# Fitting a minibinder to a WLM domain-containing protein

The starting design is a 66-residue minibinder that meets its target, a WLM domain-containing protein from a Deltaproteobacteria bacterium, with two helices and the loop between them. Every structure and binding effect described here comes from computation rather than experiment.

Target sequence: MDRQTKQQLMARLERDALRICARFRLSYRALEPERANVKRRYGVCFSDGTIRIRLIHVTTKRPLKYSSLVNTLCHELAHLRHFNHGPRFQTLYGQILQWARRQGIYRPGPDRSKSAPVPHPARVPGAAGPPRRHTGPIPEPSPEPAQGPAASSTGQLELFG

Starting design: QSEEEEEEIRQFLFRLRMFIQFVEDNRDDPEFVEWRLDQFGQDVDEMGNPFVKALFELAKSYLRSQ

This is the structural model for those sequences.
Amino acid sequence: MDRQTKQQLMARLERDALRICARFRLSYRALEPERANVKRRYGVCFSDGTIRIRLIHVTTKRPLKYSSLVNTLCHELAHLRHFNHGPRFQTLYGQILQWARRQGIYRPGPDRSKSAPVPHPARVPGAAGPPRRHTGPIPEPSPEPAQGPAASSTGQLELFG
Amino acid sequence: QSEEEEEEIRQFLFRLRMFIQFVEDNRDDPEFVEWRLDQFGQDVDEMGNPFVKALFELAKSYLRSQ
């Protein structure tokens, strides 16, 4: 991963981290990419509040997709409040992740085939293209606006289920 | 089972529900899922509860067959 791409990615990740921290009243000291020679973790939160996030897979060396980085970020942000992976950690991590999903920050999933059809211009001028496209109404709305207030602030299990 | 063991099982099942959702949301990133699964297994091993370990192994087998 080249330096400019890494910098842009970390800048994006930090903007999202600050939004999350404002919502959950969290504070970290620094957010940094993980060092290349560290192979035992995808993220860490040090006791001084420094957070590091791994950007490429350990084995395959492929870049992690952004939603996986956000998932790791939410995991490490929850460690600012809870050291171990007990129920309080799991609840807070879940609350953070569900709120991030509602804000459009966390968009996991196998993929865009379930999004609104991208109106690919798959104009089919030569029939080389795909089958018919639906020119249906607007694409998916943006991530839904925050719906229920409770969803933003609760750690209910259904936020994960 | 003792009351303490029942509480460990409840805590495990709570975490497992959350983890199943994580796996469903991240099926397209199997290396990431496997890493988190290994971390979960280490936490289960640290609990030292054979019944929880057996439940985890069953859940792991199920999740890997999906």

Binder helix 1 runs past the target's P87, Q90 and N71 to a salt bridge between binder D25 and target R101. In the loop, D28 pairs with the target's K65, and D29 hydrogen-bonds to its H57 and S68. Helix 2 lays F32 and W35 against the target's Y42, while E31, R36 and D43 add hydrogen bonds.

Each trial makes replacements in the binder and is compared with the working design, the best so far. Because replacements come in pairs, an outcome belongs to both.

## The faces of the two helices

Is the Q11V and R36I variant a poorer binder than the starting design? Yes, it is predicted to be far poorer. R36 hydrogen-bonds to the target's N71 and Y93 and lies against H75, whereas isoleucine has no polar tip and finds no lasting partner. The binder sits differently, with position 11 moving from the target's P87 to G94.

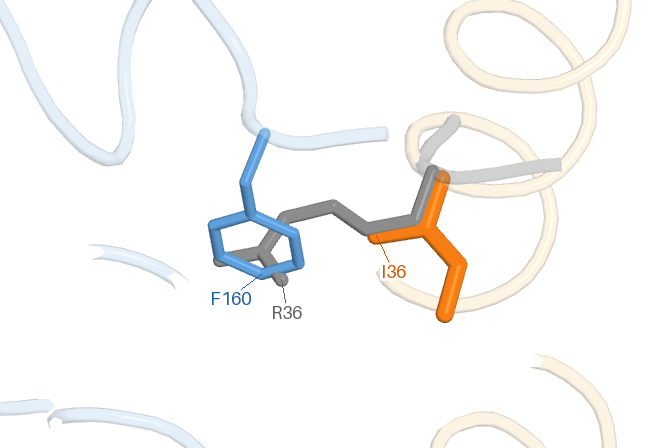
R36I near the target's F160, with the old binder laid onto the new pose; close-ups show old side chains in gray, new ones in orange and target residues in blue. Only one of the repeated predictions is pictured each time, with dashes for its possible hydrogen bonds; the text goes by what most predictions agree on, which may be fewer bonds.

True or false: with Q21R and F32W, the binder no longer binds as well. True, predicted binding falls sharply. W32 still touches the target's Y42, L64 and S68, but in a different pose. Position 21, previously free of steady contact, now puts a positive charge near the target's R101. Repulsion or the larger ring could be responsible.

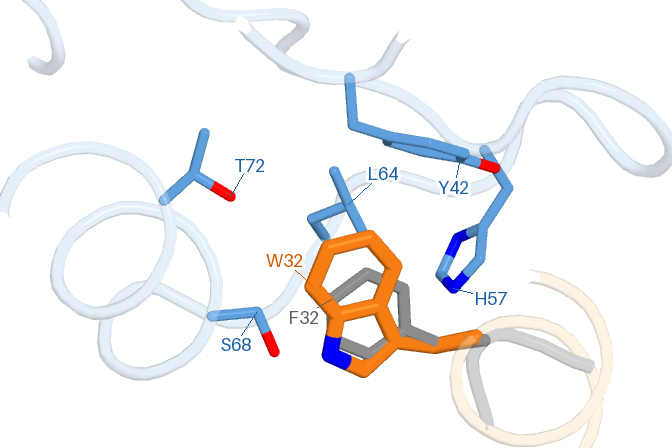
F32W with the target's Y42, H57, L64, S68 and T72, the old binder laid onto the new pose.

If R15G and M18Q were made, would binding suffer? Yes, it is expected to suffer badly. Both original side chains rest on the target's Q90, and R15 also reaches H85. In the new pose, G15 only grazes Q90 and Q18 lies against the target's G94. Glycine removes a packing surface and may also loosen helix 1.

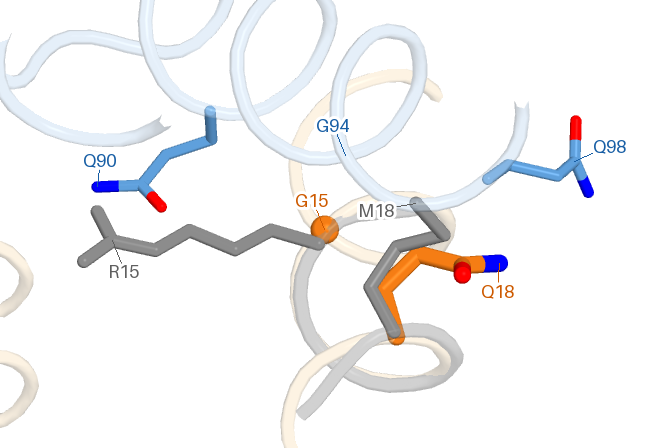
M18Q and R15G with the target's Q90, G94 and Q98, the old binder laid onto the new pose.

Do M18L and F32Y weaken binding? No, predicted binding looks about the same, and the working design stays. Y32 keeps phenylalanine's packing and adds hydrogen bonds to the target's T72 and the backbone of S68. However, the binder shifts, L18 hardly reaches the target's Q90, and W35 leaves the target's R41. Gains and losses may cancel.

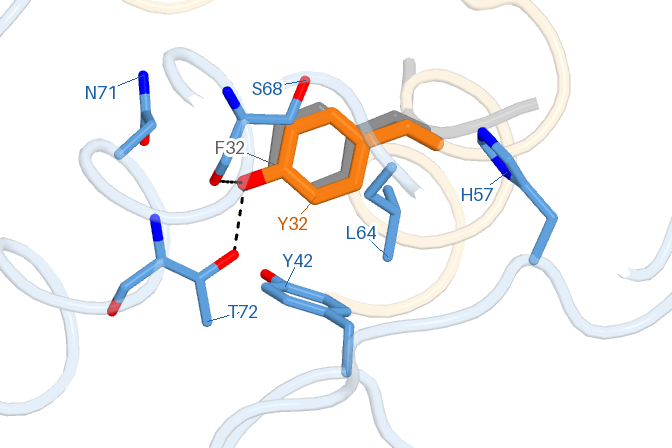
F32Y among the target's Y42, H57, L64, S68, N71 and T72.

## Around the target's H85 and across the interface

Is the Q11N and Q39E variant a poorer binder than the working design? No, it is predicted to be a better one, and both replacements are carried forward. The pose shifts, with the shorter N11 still on the target's P87. Q39 has no steady partner, but E39 settles against the target's H85. A carboxylate plausibly suits histidine, which can donate a hydrogen bond or carry positive charge.

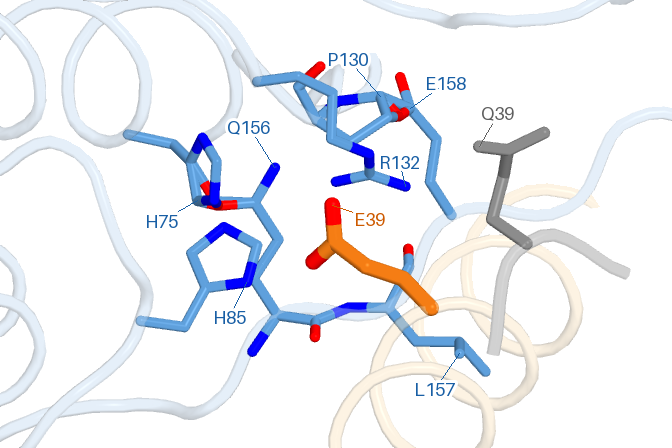
Q39E with the target's H75, H85 and nearby residues.

True or false: R17L and R36L leave the binder binding less well. True, modelled binding is weaker. Position 17 has no steady target contact either way. Leucine at 36 gives up arginine's hydrogen bonds to the target's N71 and Y93, and the binder takes another pose. As with isoleucine, a nonpolar side chain seems a poor match for these polar partners.

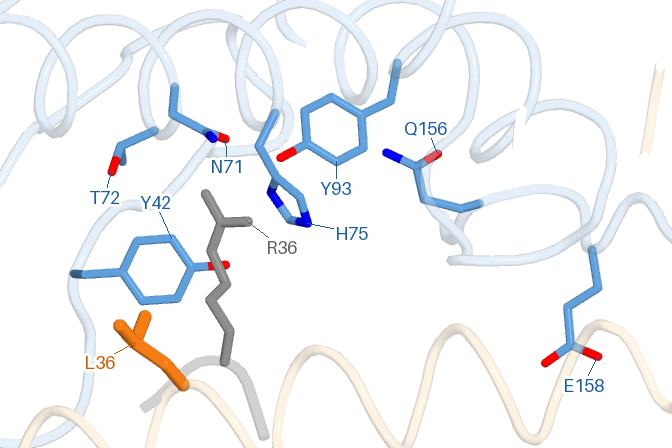
R36L with the target's N71, H75, Y93 and their neighbours.

Would binding suffer if R15F and D25H were made? Yes, the prediction is much worse, with no reliable placement for the binder. In the working design, R15 lies on the target's H85 and Q90, while D25 pairs with R101, rests on P108 and makes a backbone hydrogen bond to G109. Histidine cannot supply aspartate's negative charge, which may be part of the trouble.

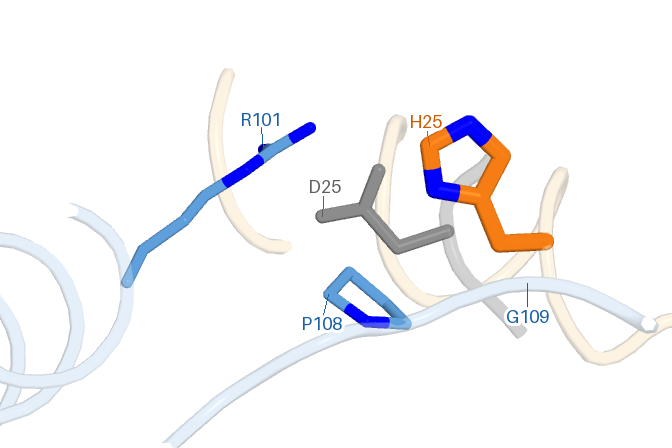
D25H with the target's R101, P108 and G109.

Do L37M and E39I weaken binding? Yes, greatly, according to the prediction, and the variant cannot be positioned with confidence. L37 has no steady target contact, while E39 lies on the target's H85. Isoleucine removes the acid there and is less comfortable in a helix, though methionine at 37 might also disturb the binder's own packing.

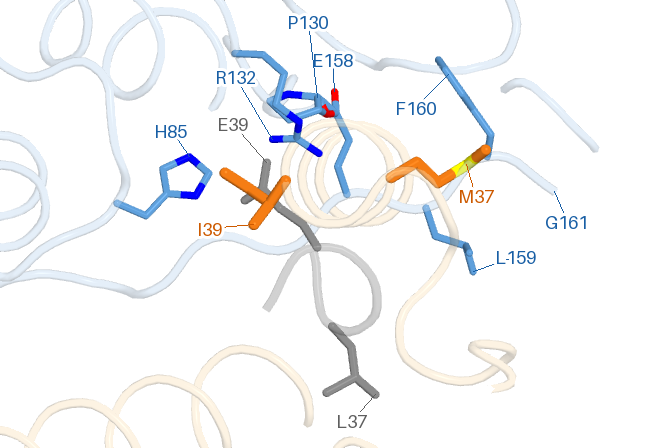
E39I and L37M near the target's H85, the variant laid onto the earlier design's pose.

Is the F19K and W35F variant a poorer binder? Yes, its computed binding is far poorer. W35 spans the target's R40, Y42 and F160, but the smaller phenylalanine keeps only Y42. K19 gains a hydrogen bond to the target's Q90 where F19 had no steady contact. As the binder shifts, other hydrogen bonds come and go, and its N11 and F14 leave the target's P87 and Q90. The lost packing may outweigh the polar gains.

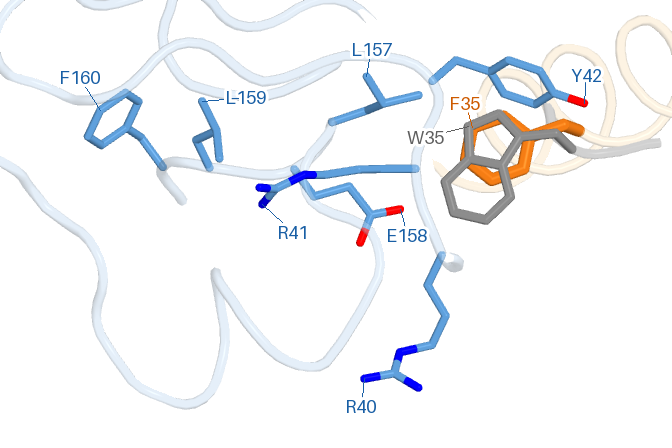
W35F with the target's R40, R41, Y42 and F160.

True or false: with R17A and F19E, the binder loses some of its hold. True, and the predicted loss is large. The pose changes, yet neither position steadily touches the target before or after, so their contacts do not explain the result. F19 might support the binder's own fold, which a charged replacement could upset.

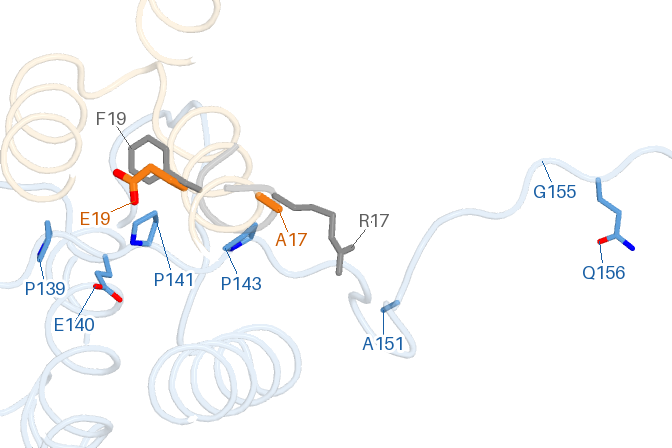
F19E and R17A with target residues including P139, E140, P141 and P143.

## The connecting loop and its flanking helices

If N26H and D29E were made, would binding suffer? No, it is expected to improve, and this variant becomes the working design. N26, at the end of helix 1, only brushes the target. H26 packs against the target's S67, S68 and Y106, hydrogen-bonding to the last two. E29 keeps aspartate's bonds to the target's H57 and S68, and adds packing on H57 and K65 and a bond to the K65 backbone.

The accompanying shift brings binder E31 onto the target's V58 and F32 onto L64, at the cost of their respective contacts with Y42 and N71. Both larger side chains appear to fill space while satisfying polar partners.

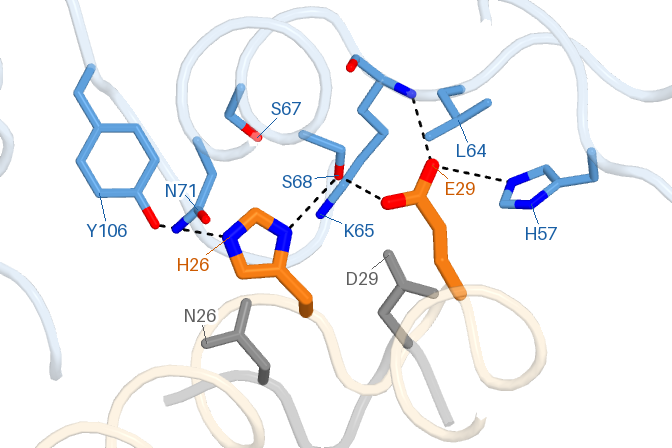
D29E and N26H with the target's H57, K65, S67, S68 and Y106.

Do E4Q and R15L weaken binding? Yes, the predicted drop is steep. Position 4 stays without steady contact, and L15 lies on the target's Q90 as arginine does. Yet the binder shifts: its E29 gains the target's L64, while N11 and F14 lose P87 and Q90. Keeping one local contact may not be enough to seat helix 1.

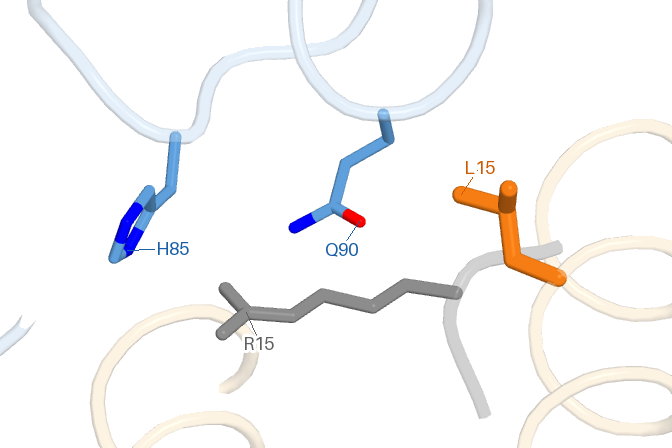
R15L beside the target's H85 and Q90.

Is the E29R and F32I variant a poorer binder than the working design? Yes, far poorer in the prediction, with no dependable pose. Arginine reverses the charge of a residue that engages the target's H57, S68 and positively charged K65. Isoleucine removes the flat ring lying on the target's Y42, L64 and S68. Either could unseat the binder.

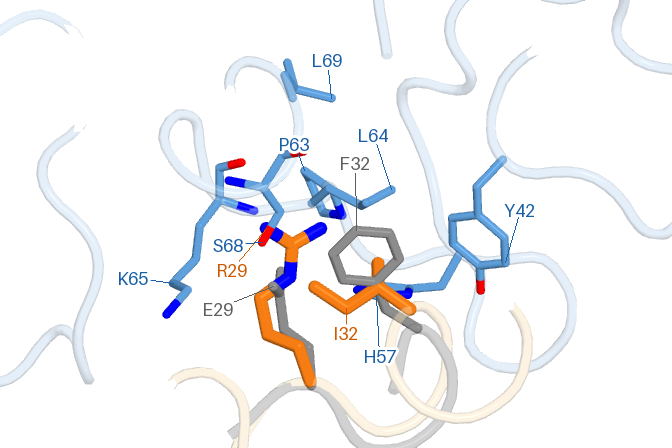
F32I and E29R with the target's Y42, H57, L64, K65 and S68, the variant laid onto the earlier design's pose.

## Acidic contacts and their neighbours

True or false: with E4L and E39F, the binder no longer binds as well. True, it is predicted to bind less well. Position 4 again has no steady partner. In the working design, E39 now hydrogen-bonds to the target's H75 besides lying on H85. Phenylalanine keeps the packing but cannot make that bond, and binder E31 slips off the target's H57. Covering the histidine seems to be only part of glutamate's role.

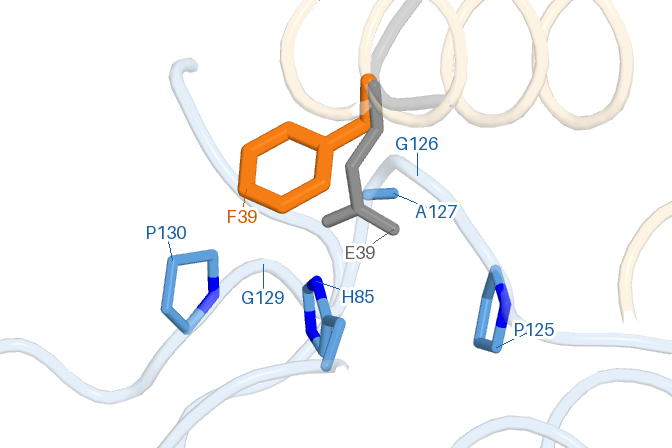
E39F near the target's H85, the old binder laid onto the new pose.

Would binding suffer with D25I and D28M? Yes, it is expected to suffer severely, and no trustworthy pose emerges. These aspartates form salt bridges with the target's R101 and K65, respectively. Nonpolar replacements can form neither, which probably removes an anchor for the turn between the helices.

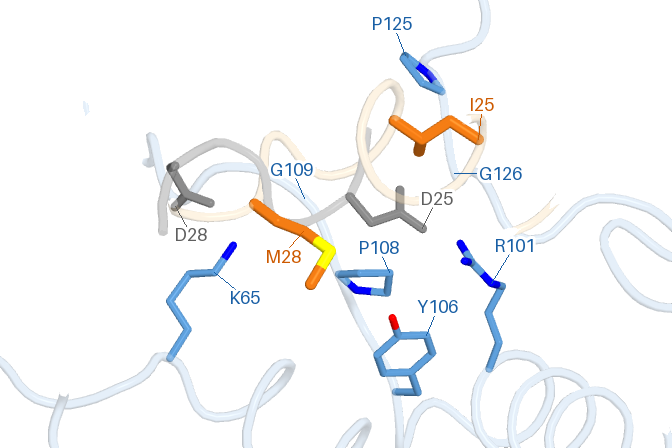
D25I and D28M with the target's K65, R101, P108 and G109, the variant laid onto the earlier design's pose.

Do W35D and E39Y weaken binding? Yes, computed binding is weaker. W35 here covers the target's R40, R41 and Y42, but D35 reaches only Y42. Y39 abandons the target's H75 and H85 and just skims A150, while the shift brings binder E29 onto the target's L64. Even beside arginines, a small acid appears to be no substitute for a broad ring.

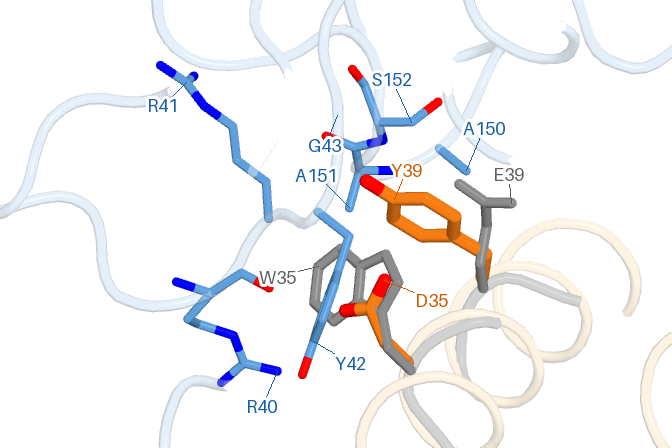
E39Y and W35D with the target's R40, R41, Y42 and A150.

Is the M18I and E31Q variant a poorer binder? Yes, it is modelled as a much poorer one. E31 lies along the target's H57, V58 and T59, hydrogen-bonding to the V58 and T59 backbone and the T59 side chain. Q31 only brushes the target's Y42 and T59, suggesting that this loop prefers a charged acceptor. I18 loses methionine's current contact with the target's Y93. Helix 1 also shifts, trading the contacts of N11 and F14 with the target's P87 and Q90 for others nearby.

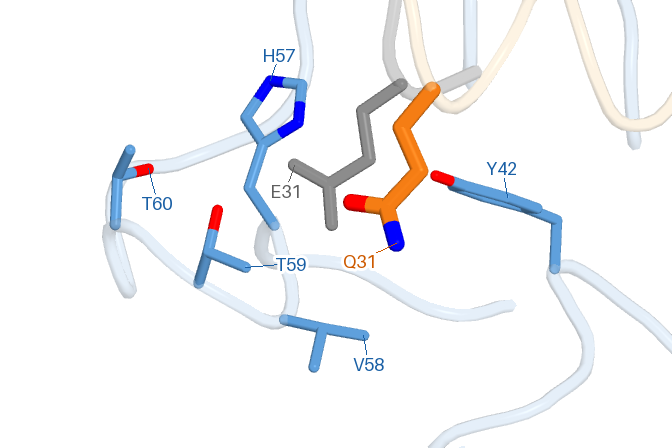
E31Q with the target's Y42, H57, V58, T59 and T60.

## The complete interface

The best design overall carries Q11N, N26H, D29E and Q39E. It is predicted to bind far better than the start, with a confidently modelled interface.

Final design: QSEEEEEEIRNFLFRLRMFIQFVEDHRDEPEFVEWRLDEFGQDVDEMGNPFVKALFELAKSYLRSQ

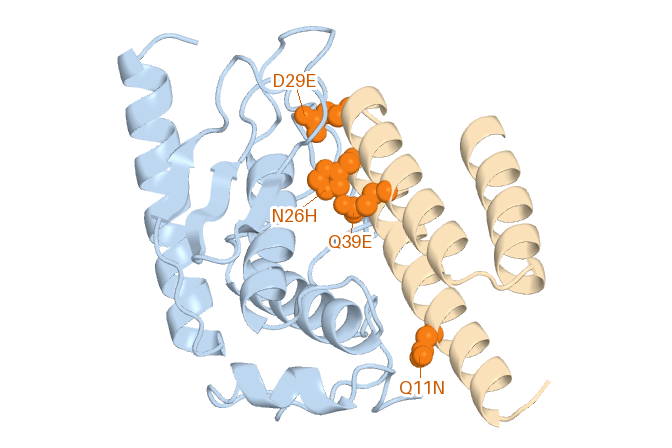
The final complex, with the target in pale blue, the binder in pale orange and side chains that differ from the start as orange spheres.

The predictions favor acids at binder positions 25 and 28, facing the target's R101 and K65, and glutamates at 29, 31 and 39, facing its H57 and S68, its V58 and T59, and its H75 and H85, respectively. They also favor polar side chains with reach: histidine at 26 for the target's S68 and Y106, and arginine at 36 for its N71 and Y93.

Around the target's Y42, the favored packing comes from tryptophan at binder position 35 and phenylalanine at 32, where tyrosine appears tolerated. Along helix 1, N11, F14, R15, M18 and F22 lie against the target's P87, Q90, Y93 and N71.

With the caution that every replacement had a partner, the predictions argue against removing those acids, shrinking W35, replacing R15 or R36 with nonpolar residues, adding positive charge near the target's R101 or K65, and putting a charge at binder position 19, even though F19 makes no steady contact with the target.